Designing a minibinder against Tim50

The target is the FCP1 homology domain of Neurospora crassa Tim50, a subunit of the translocase that imports proteins across the mitochondrial inner membrane.

Target sequence: SFERPYTLCISLEDMLVHSEWTRDHGWRLAKRPGVDYFLRYLSQYYEIVLFTSVPFANAEPIVRKMDPYRFIMWPLFREATKYKDGEIVKDLSYLNRDLSKVIIIDTDPKHVRAQPENAIVLPKWKGDPKDTELVSLVPFLEFI

Starting binder, 92 residues: ESEAFFERYEDKYRSGRRFTLGELRDIIDRAIETARRLMGDAKEFETFANQVRVFVNLVVKRLPPGSGERREAERLLAEFRRRLEELRRARQ

Predicted complex (target, then binder):
Amino acid sequence: SFERPYTLCISLEDMLVHSEWTRDHGWRLAKRPGVDYFLRYLSQYYEIVLFTSVPFANAEPIVRKMDPYRFIMWPLFREATKYKDGEIVKDLSYLNRDLSKVIIIDTDPKHVRAQPENAIVLPKWKGDPKDTELVSLVPFLEFI
Amino acid sequence: ESEAFFERYEDKYRSGRRFTLGELRDIIDRAIETARRLMGDAKEFETFANQVRVFVNLVVKRLPPGSGERREAERLLAEFRRRLEELRRARQ
Repeated sequence: SFERPYTLCISLEDMLVHSEWTRDHGWRLAKRPGVDYFLRYLSQYYEIVLFTSVPFANAEPIVRKMDPYRFIMWPLFREATKYKDGEIVKDLSYLNRDLSKVIIIDTDPKHVRAQPENAIVLPKWKGDPKDTELVSLVPFLEFI
Repeated sequence: ESEAFFERYEDKYRSGRRFTLGELRDIIDRAIETARRLMGDAKEFETFANQVRVFVNLVVKRLPPGSGERREAERLLAEFRRRLEELRRARQ
């Protein structure tokens, strides 16, 4: 059928990657299991937008390393977030898109409180190499 | 359970057509029934509850903004969220 592209917004830290300072090895960056498959496969169905509260200077090198094939079409950094009631908010109205075709995935319900109905909130990923959460989302996101 | 739920609405949803208020009520009732059957597995319940809440929201948002039909659908969505939360609490 004829359809307009859907938009998938997704956060970065503790969703697609996890970074930790270690005493012995400095900063270590881990990619969440399945992230390469997740991005490559879903880029066929969605305009993928990174929507992160991390500032551009810190996030951009991570994104270049994590997504070398540039499946993420539009990265949005801290500078695209709004500040309301002492907390950041990722306001989807900023995207200028039909909200009947937008999903946002994040780890903090406060960040997505502008359109909570559009949000899937998942626990932070802290580096568990056996995690299957991204792969588990694919059937639903493909359905949409 | 979850796959069967979404499969039921796949053709109409993917065609881009709007759902009627009657169809929305049916979707919500079936969603609660499916969620209730999943209450024995916290992970499956939470996964389905999150997914179906977003799905119902997208169905509601196809209705014209500002219409009486849209306003009623939004009330149904709010009630649906409360019913899901009741089930979540009952699991504990």

The target's site combines a hydrophobic surface (Y6, I103, I120, L137, F140, F143, I144), the acidic E117 and E133, and accessible backbone at P116, A119 and V121. The binder meets it with helices 1, 3 and 4.

All structures here are predicted, and each binding outcome is computed from them, not measured. Each candidate modifies the baseline, the best design so far, and its substitutions carry forward only where stated. Substituted residues belong to the binder, and the residues they contact belong to the target.

1. What does R53->I + F55->L + R81->N do? In helix 3, R53 hydrogen-bonds to the P116 and A119 backbone and F55 touches F143; in helix 4, R81 forms a salt bridge with E117. Result: Predicted binding is far weaker. L55 still meets F143, but I53 and N81 only graze E117, so the lost polar links are the likely cause.

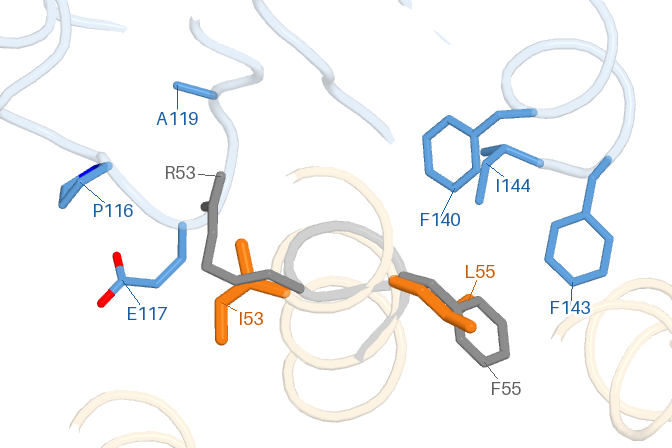
F55->L and R53->I near target P116, A119 and F143, with old side chains gray, new ones orange and target residues blue. Dashes in these pictures mark polar contacts in a single prediction; the discussion ignores those that don't recur across predictions.

2. How does N50->Q + L58->F fare? Both lie in helix 3, where N50 skims I120 and V121, and L58 rests against S100, I103 and I144. Result: The candidate is predicted to bind better and becomes the baseline. Q50 settles against I120 and V121 and hydrogen-bonds to the V121 backbone, while F58 adds Y6. Greater reach may outweigh the hydrogen bonds that binder N57 loses.

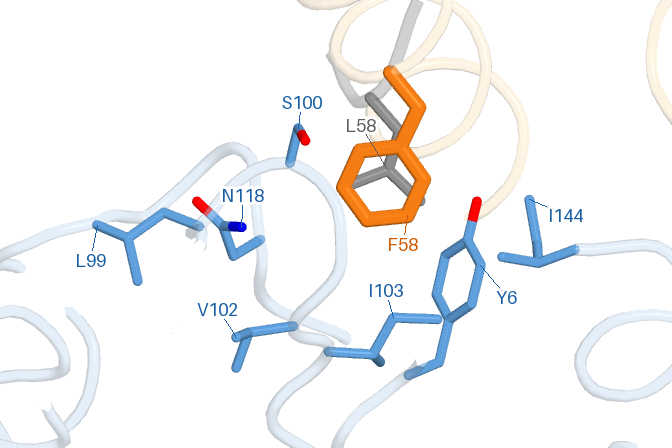
L58->F beside target Y6, S100, I103 and I144.

3. What follows from S2->A + Q51->Y + E85->D? Q51 in helix 3 touches F140; S2 in helix 1 and E85 in helix 4 make no lasting contact. Result: Predicted binding is about the same. Y51 adds I120 and L137, but binder Q50 loses I120, perhaps cancelling the gain.

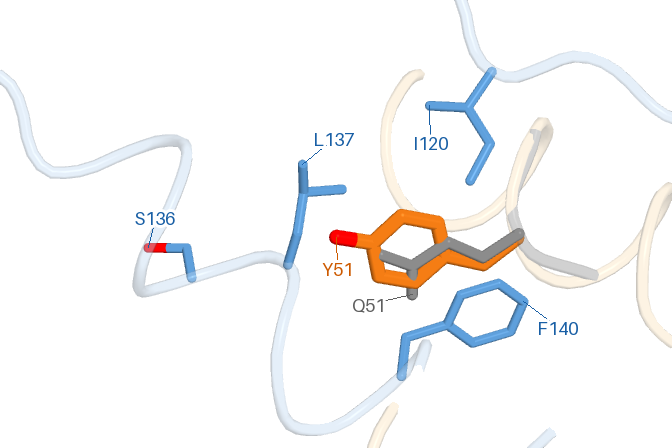
Q51->Y beside target I120, L137 and F140.

4. What about Y13->V + K61->N? Y13 in helix 1 lies against F143 and I144, and K61 in helix 3 touches S100. Result: The pair is predicted to weaken binding slightly. N61 keeps S100, but V13 loses I144, probably because valine is too short to cover the same surface.

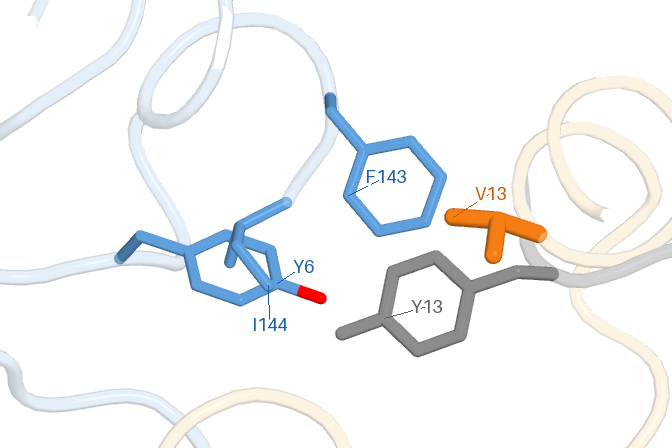
Y13->V near target Y6, F143 and I144.

5. What does Y13->I + Q50->L + Q51->Y + R81->K change? Y13 touches F143 and I144, Q50 bonds to the V121 backbone, Q51 meets F140, and R81 pairs with E117. Result: This is expected to be a far weaker binder. K81 keeps the salt bridge and Y51 adds L137, but I13 loses I144 and leucine's side chain cannot hydrogen-bond to V121. These losses plausibly contribute, as may the broken salt bridge from binder K43 to target E133.

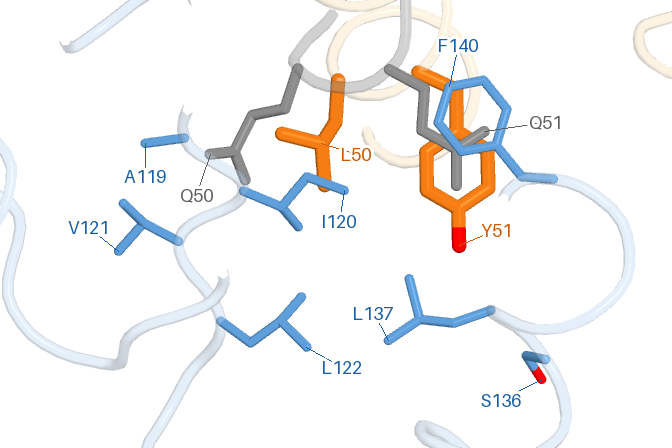
Q50->L and Q51->Y near target I120, V121, L137 and F140.

6. How does E10->R + R14->K + Q51->Y + R53->K compare? In helix 1, E10 touches F143 and R14 grazes E142 and F143; Q51 meets F140, and R53 bonds to the P116 and A119 backbone. Result: Predicted binding is slightly stronger, and all four carry forward. K14 hydrogen-bonds to the E142 and F143 backbone, Y51 adds I120 and L137, and K53 retains arginine's bonds. Together these may offset binder R81 losing its salt bridge.

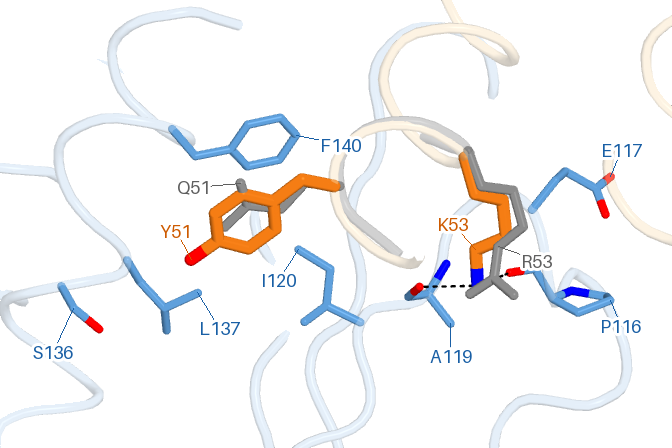
R53->K and Q51->Y near target P116, A119, L137 and F140.

7. What happens with Y51->F + K53->R + F58->L? Y51 covers I120, L137 and F140, K53 bonds to target backbone, and F58 sits among Y6, S100, K101, I103 and I144. Result: Predicted binding hardly changes. F51 and R53 fill much the same roles. L58 gives up Y6 and K101, but binder N57 regains hydrogen bonds to target E117 and N118, possibly compensating.

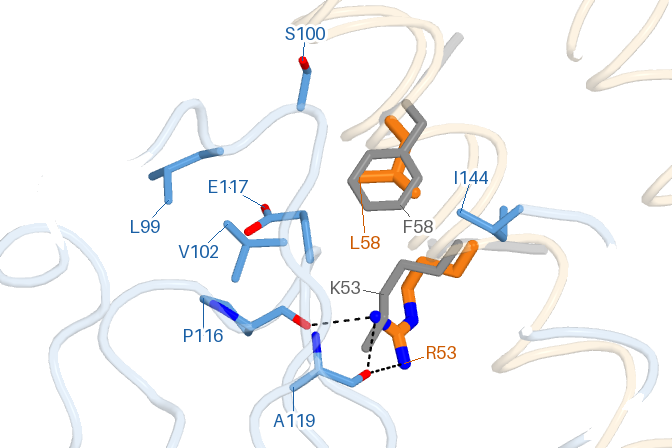
F58->L and K53->R near target S100, P116, A119 and I144.

8. Does Y13->F + K53->R matter? Y13 touches F143 and I144, and K53 bonds to the P116 and A119 backbone. Result: The candidate is predicted to bind about equally well. Those contacts all survive, suggesting that the tyrosine hydroxyl is dispensable. New salt bridges from binder R53 and R81 to target E117 bring no evident net benefit.

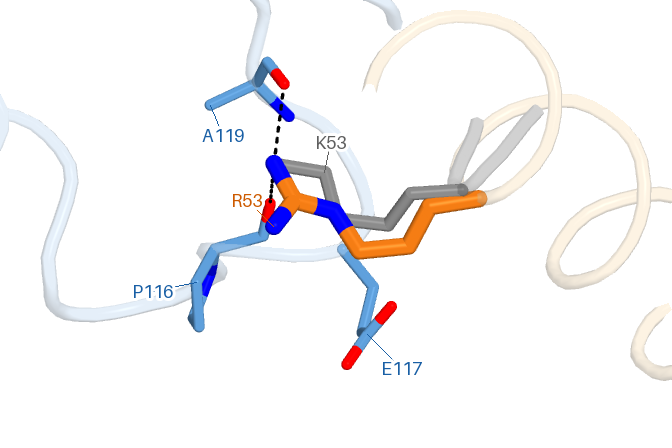
K53->R beside target P116, E117 and A119.

9. What comes of Y13->F + Q50->R + F58->L? Y13 meets F143 and I144, Q50 touches I120 and V121, and F58 occupies the patch around I103. Result: Predicted binding is weaker. F13 keeps its contacts. R50 still bonds to V121 but trades I120 for L122, and L58 retains only Y6 and I144. Looser packing along helix 3 is a likely reason.

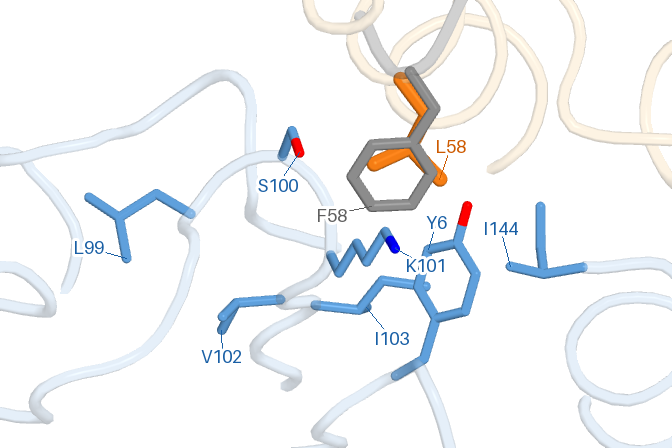
F58->L among target Y6, S100, I103 and I144.

10. How does D11->A + Q50->E + Y51->F + N57->H fare? D11 in helix 1 has no steady partner; Q50 and Y51 share I120, and N57 in helix 3 touches E117. Result: The set is predicted to weaken binding. F51 adds L141, H57 stays on E117, and E50 keeps the V121 backbone bond with less packing. Losses nearby may matter: binder K43 leaves target E133, and binder V54 leaves target I103.

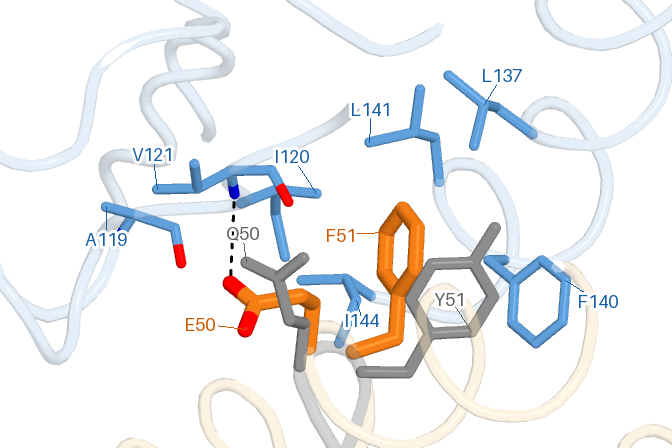
Y51->F and Q50->E near target I120, V121, F140 and L141.

11. What does Y13->L + K53->M + F58->D do? Y13 covers F143 and I144, K53 bonds to target backbone, and F58 lies against Y6, I103 and their neighbors. Result: The candidate is predicted to bind far worse. It adopts a different pose, with D58 touching F2, pairing with R97 and nearing the like-charged E47, while L13 and M53 scarcely reach the target. A charge on the hydrophobic patch, plus lost hydrogen bonds, probably disfavors the original fit.

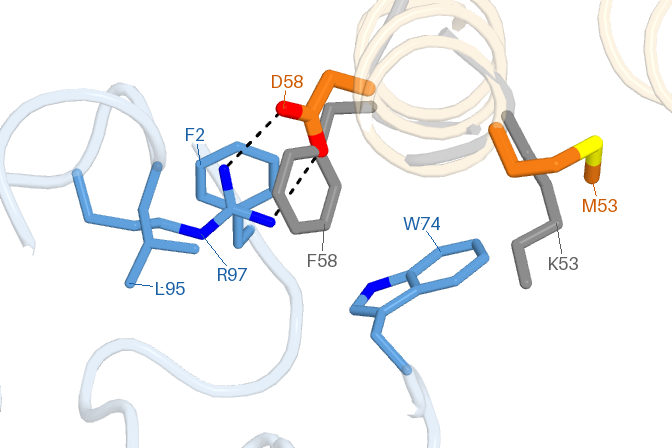
F58->D and K53->M near target F2, W74 and R97, with the old binder laid onto the new pose.

12. What about R10->Y + N57->H + K61->Y? The old residues touch F143, E117 and S100, respectively. Result: Predicted binding is much weaker. Each replacement keeps the same partner, and binder R81 even regains its salt bridge to target E117, so the contacts do not explain the drop.

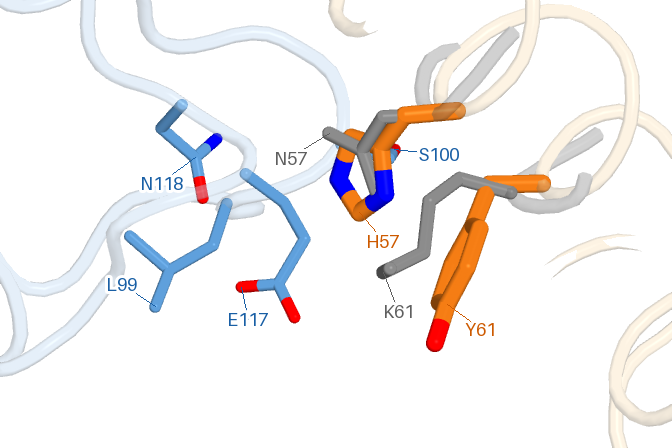
N57->H and K61->Y near target L99, S100, E117 and N118.

13. How does F58->M + R81->H compare? F58 covers the patch around I103, and R81 touches P116. Result: Predicted binding is essentially unchanged. H81 shifts to E117, and M58 reproduces the ring's contacts, suggesting that a flexible hydrophobic chain can serve there too.

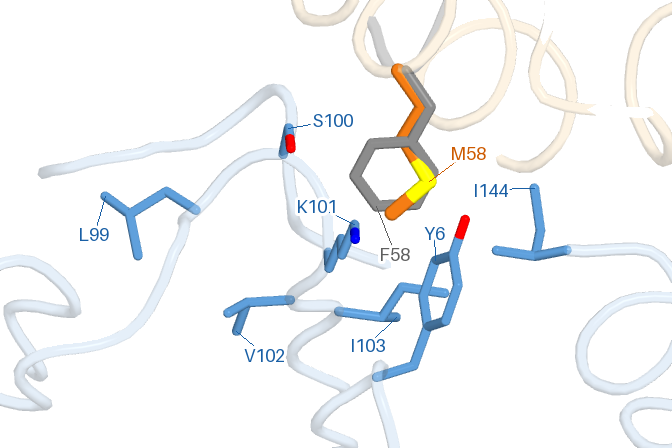
F58->M among target Y6, S100, I103 and I144.

14. What follows from R30->D + R81->M + R91->M? R81 touches P116; R30 in helix 2 and R91 in helix 4 have no steady partners. Result: The set is predicted to strengthen binding slightly and becomes the baseline. M81 lies against both P116 and E117. Target E117 also gains a backbone hydrogen bond from binder N57 and a salt bridge from binder K61. This closer fit may explain the gain, though no single substitution can be credited.

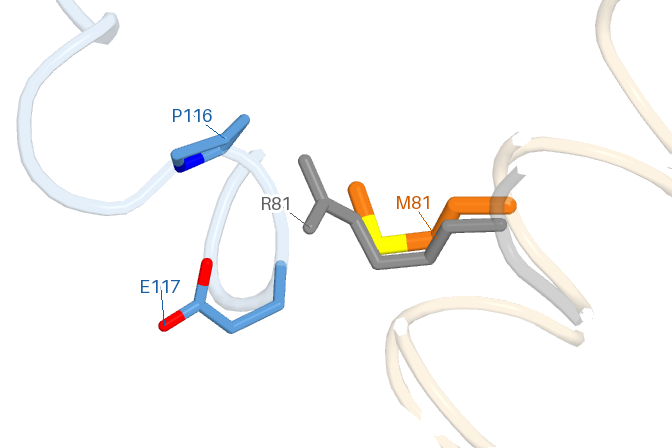
R81->M beside target P116 and E117.

15. What happens with Q50->V + K53->I + K61->L? Q50 and K53 hydrogen-bond to target backbone, while K61 touches L99 and S100 and pairs with E117. Result: This is expected to be a much weaker binder. V50 keeps I120 and L61 keeps S100, but I53 only brushes E117. Hydrocarbon side chains cannot replace the polar links, which probably accounts for the loss.

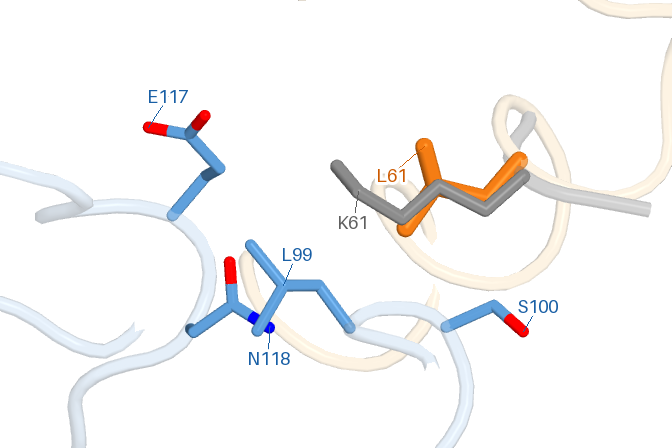
K61->L near target L99, S100 and E117.

16. What does Y13->I + K53->R + F58->L change? Y13 meets F143 and I144, K53 bonds to P116 and A119, and F58 spans Y6, S100 through I103, and I144. Result: The candidate is predicted to bind worse. I13 loses I144, R53 loses the P116 bond, and L58 loses Y6, K101 and V102. Shrinking two side chains that share I144 may leave this surface poorly covered.

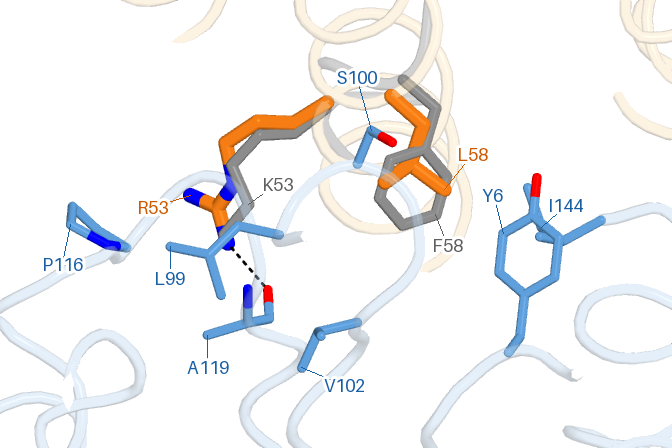
F58->L and K53->R near target Y6, V102, P116 and A119.

17. Does Q50->E + Y51->Q matter? Q50 touches I120 and bonds to V121, and Y51 covers I120, L137 and F140. Result: Predicted binding stays about level. Q51 reaches only F140, while E50 preserves the backbone bond, which may matter more than the neighboring ring.

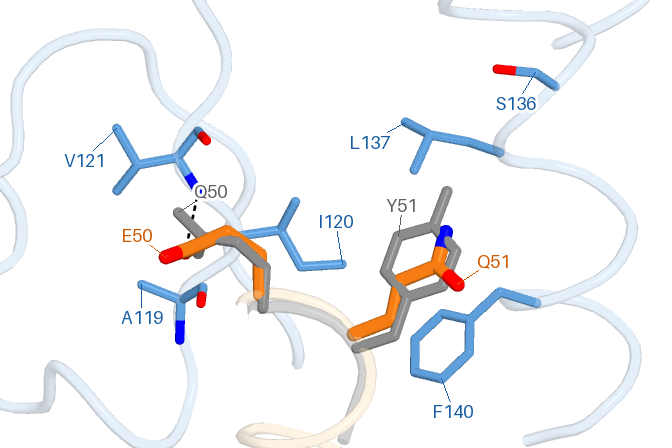
Q50->E and Y51->Q near target I120, V121, L137 and F140.

18. What comes of F6->Y + Q50->R + F58->L? F6 in helix 1 touches F140 and F143, Q50 meets I120 and V121, and F58 spans the patch around I103. Result: Predicted binding is weaker. The new tyrosine keeps both partners, but R50 retains only its V121 bond and L58 covers less surface. Reduced packing may be responsible, along with binder K43 losing target E133.

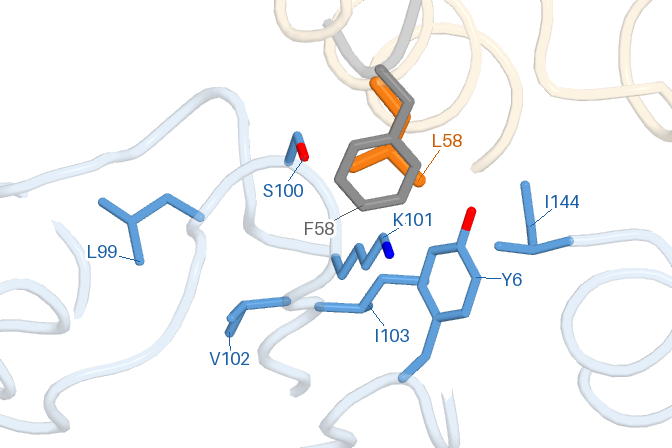
F58->L among target Y6, K101, V102 and I103.

The best design overall is candidate 14, which is predicted to bind far better than the start. It carries E10->R + R14->K + R30->D + N50->Q + Q51->Y + R53->K + L58->F + R81->M + R91->M.

Final sequence: ESEAFFERYRDKYKSGRRFTLGELRDIIDDAIETARRLMGDAKEFETFAQYVKVFVNFVVKRLPPGSGERREAERLLAEFMRRLEELRRAMQ

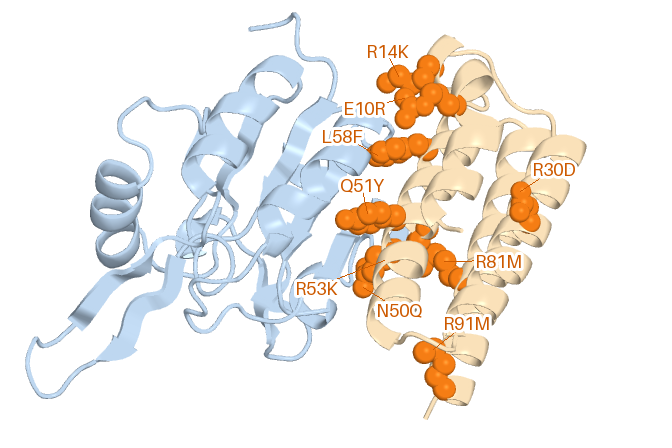
The final complex, with the target pale blue, the binder pale orange and side chains that differ from the start as orange spheres.

Against this target, the predictions favor a hydrophobic center edged with polar links. Binder F6, V54 and F55 cover the surface formed by target I103, I120, F140 and F143. Binder position 13 does best with an aromatic ring that reaches target I144. Position 58 suits phenylalanine or methionine, with leucine less dependable, while position 51 tolerates tyrosine, phenylalanine or glutamine.

At the edges, the predictions favor side chains that hydrogen-bond to target backbone: glutamine or possibly glutamate at binder position 50, lysine or arginine at 53, and perhaps lysine at 14. Binder N57, K61, L77 and M81 surround target E117, and binder K43 pairs with target E133.

The choices to avoid appear to be nonpolar residues at binder positions 50 and 53, arginine at 50, aliphatic residues at 13, histidine at 57, aspartate at 58 and loss of lysine at 61. Each is tested only alongside other substitutions, so these preferences remain inferences.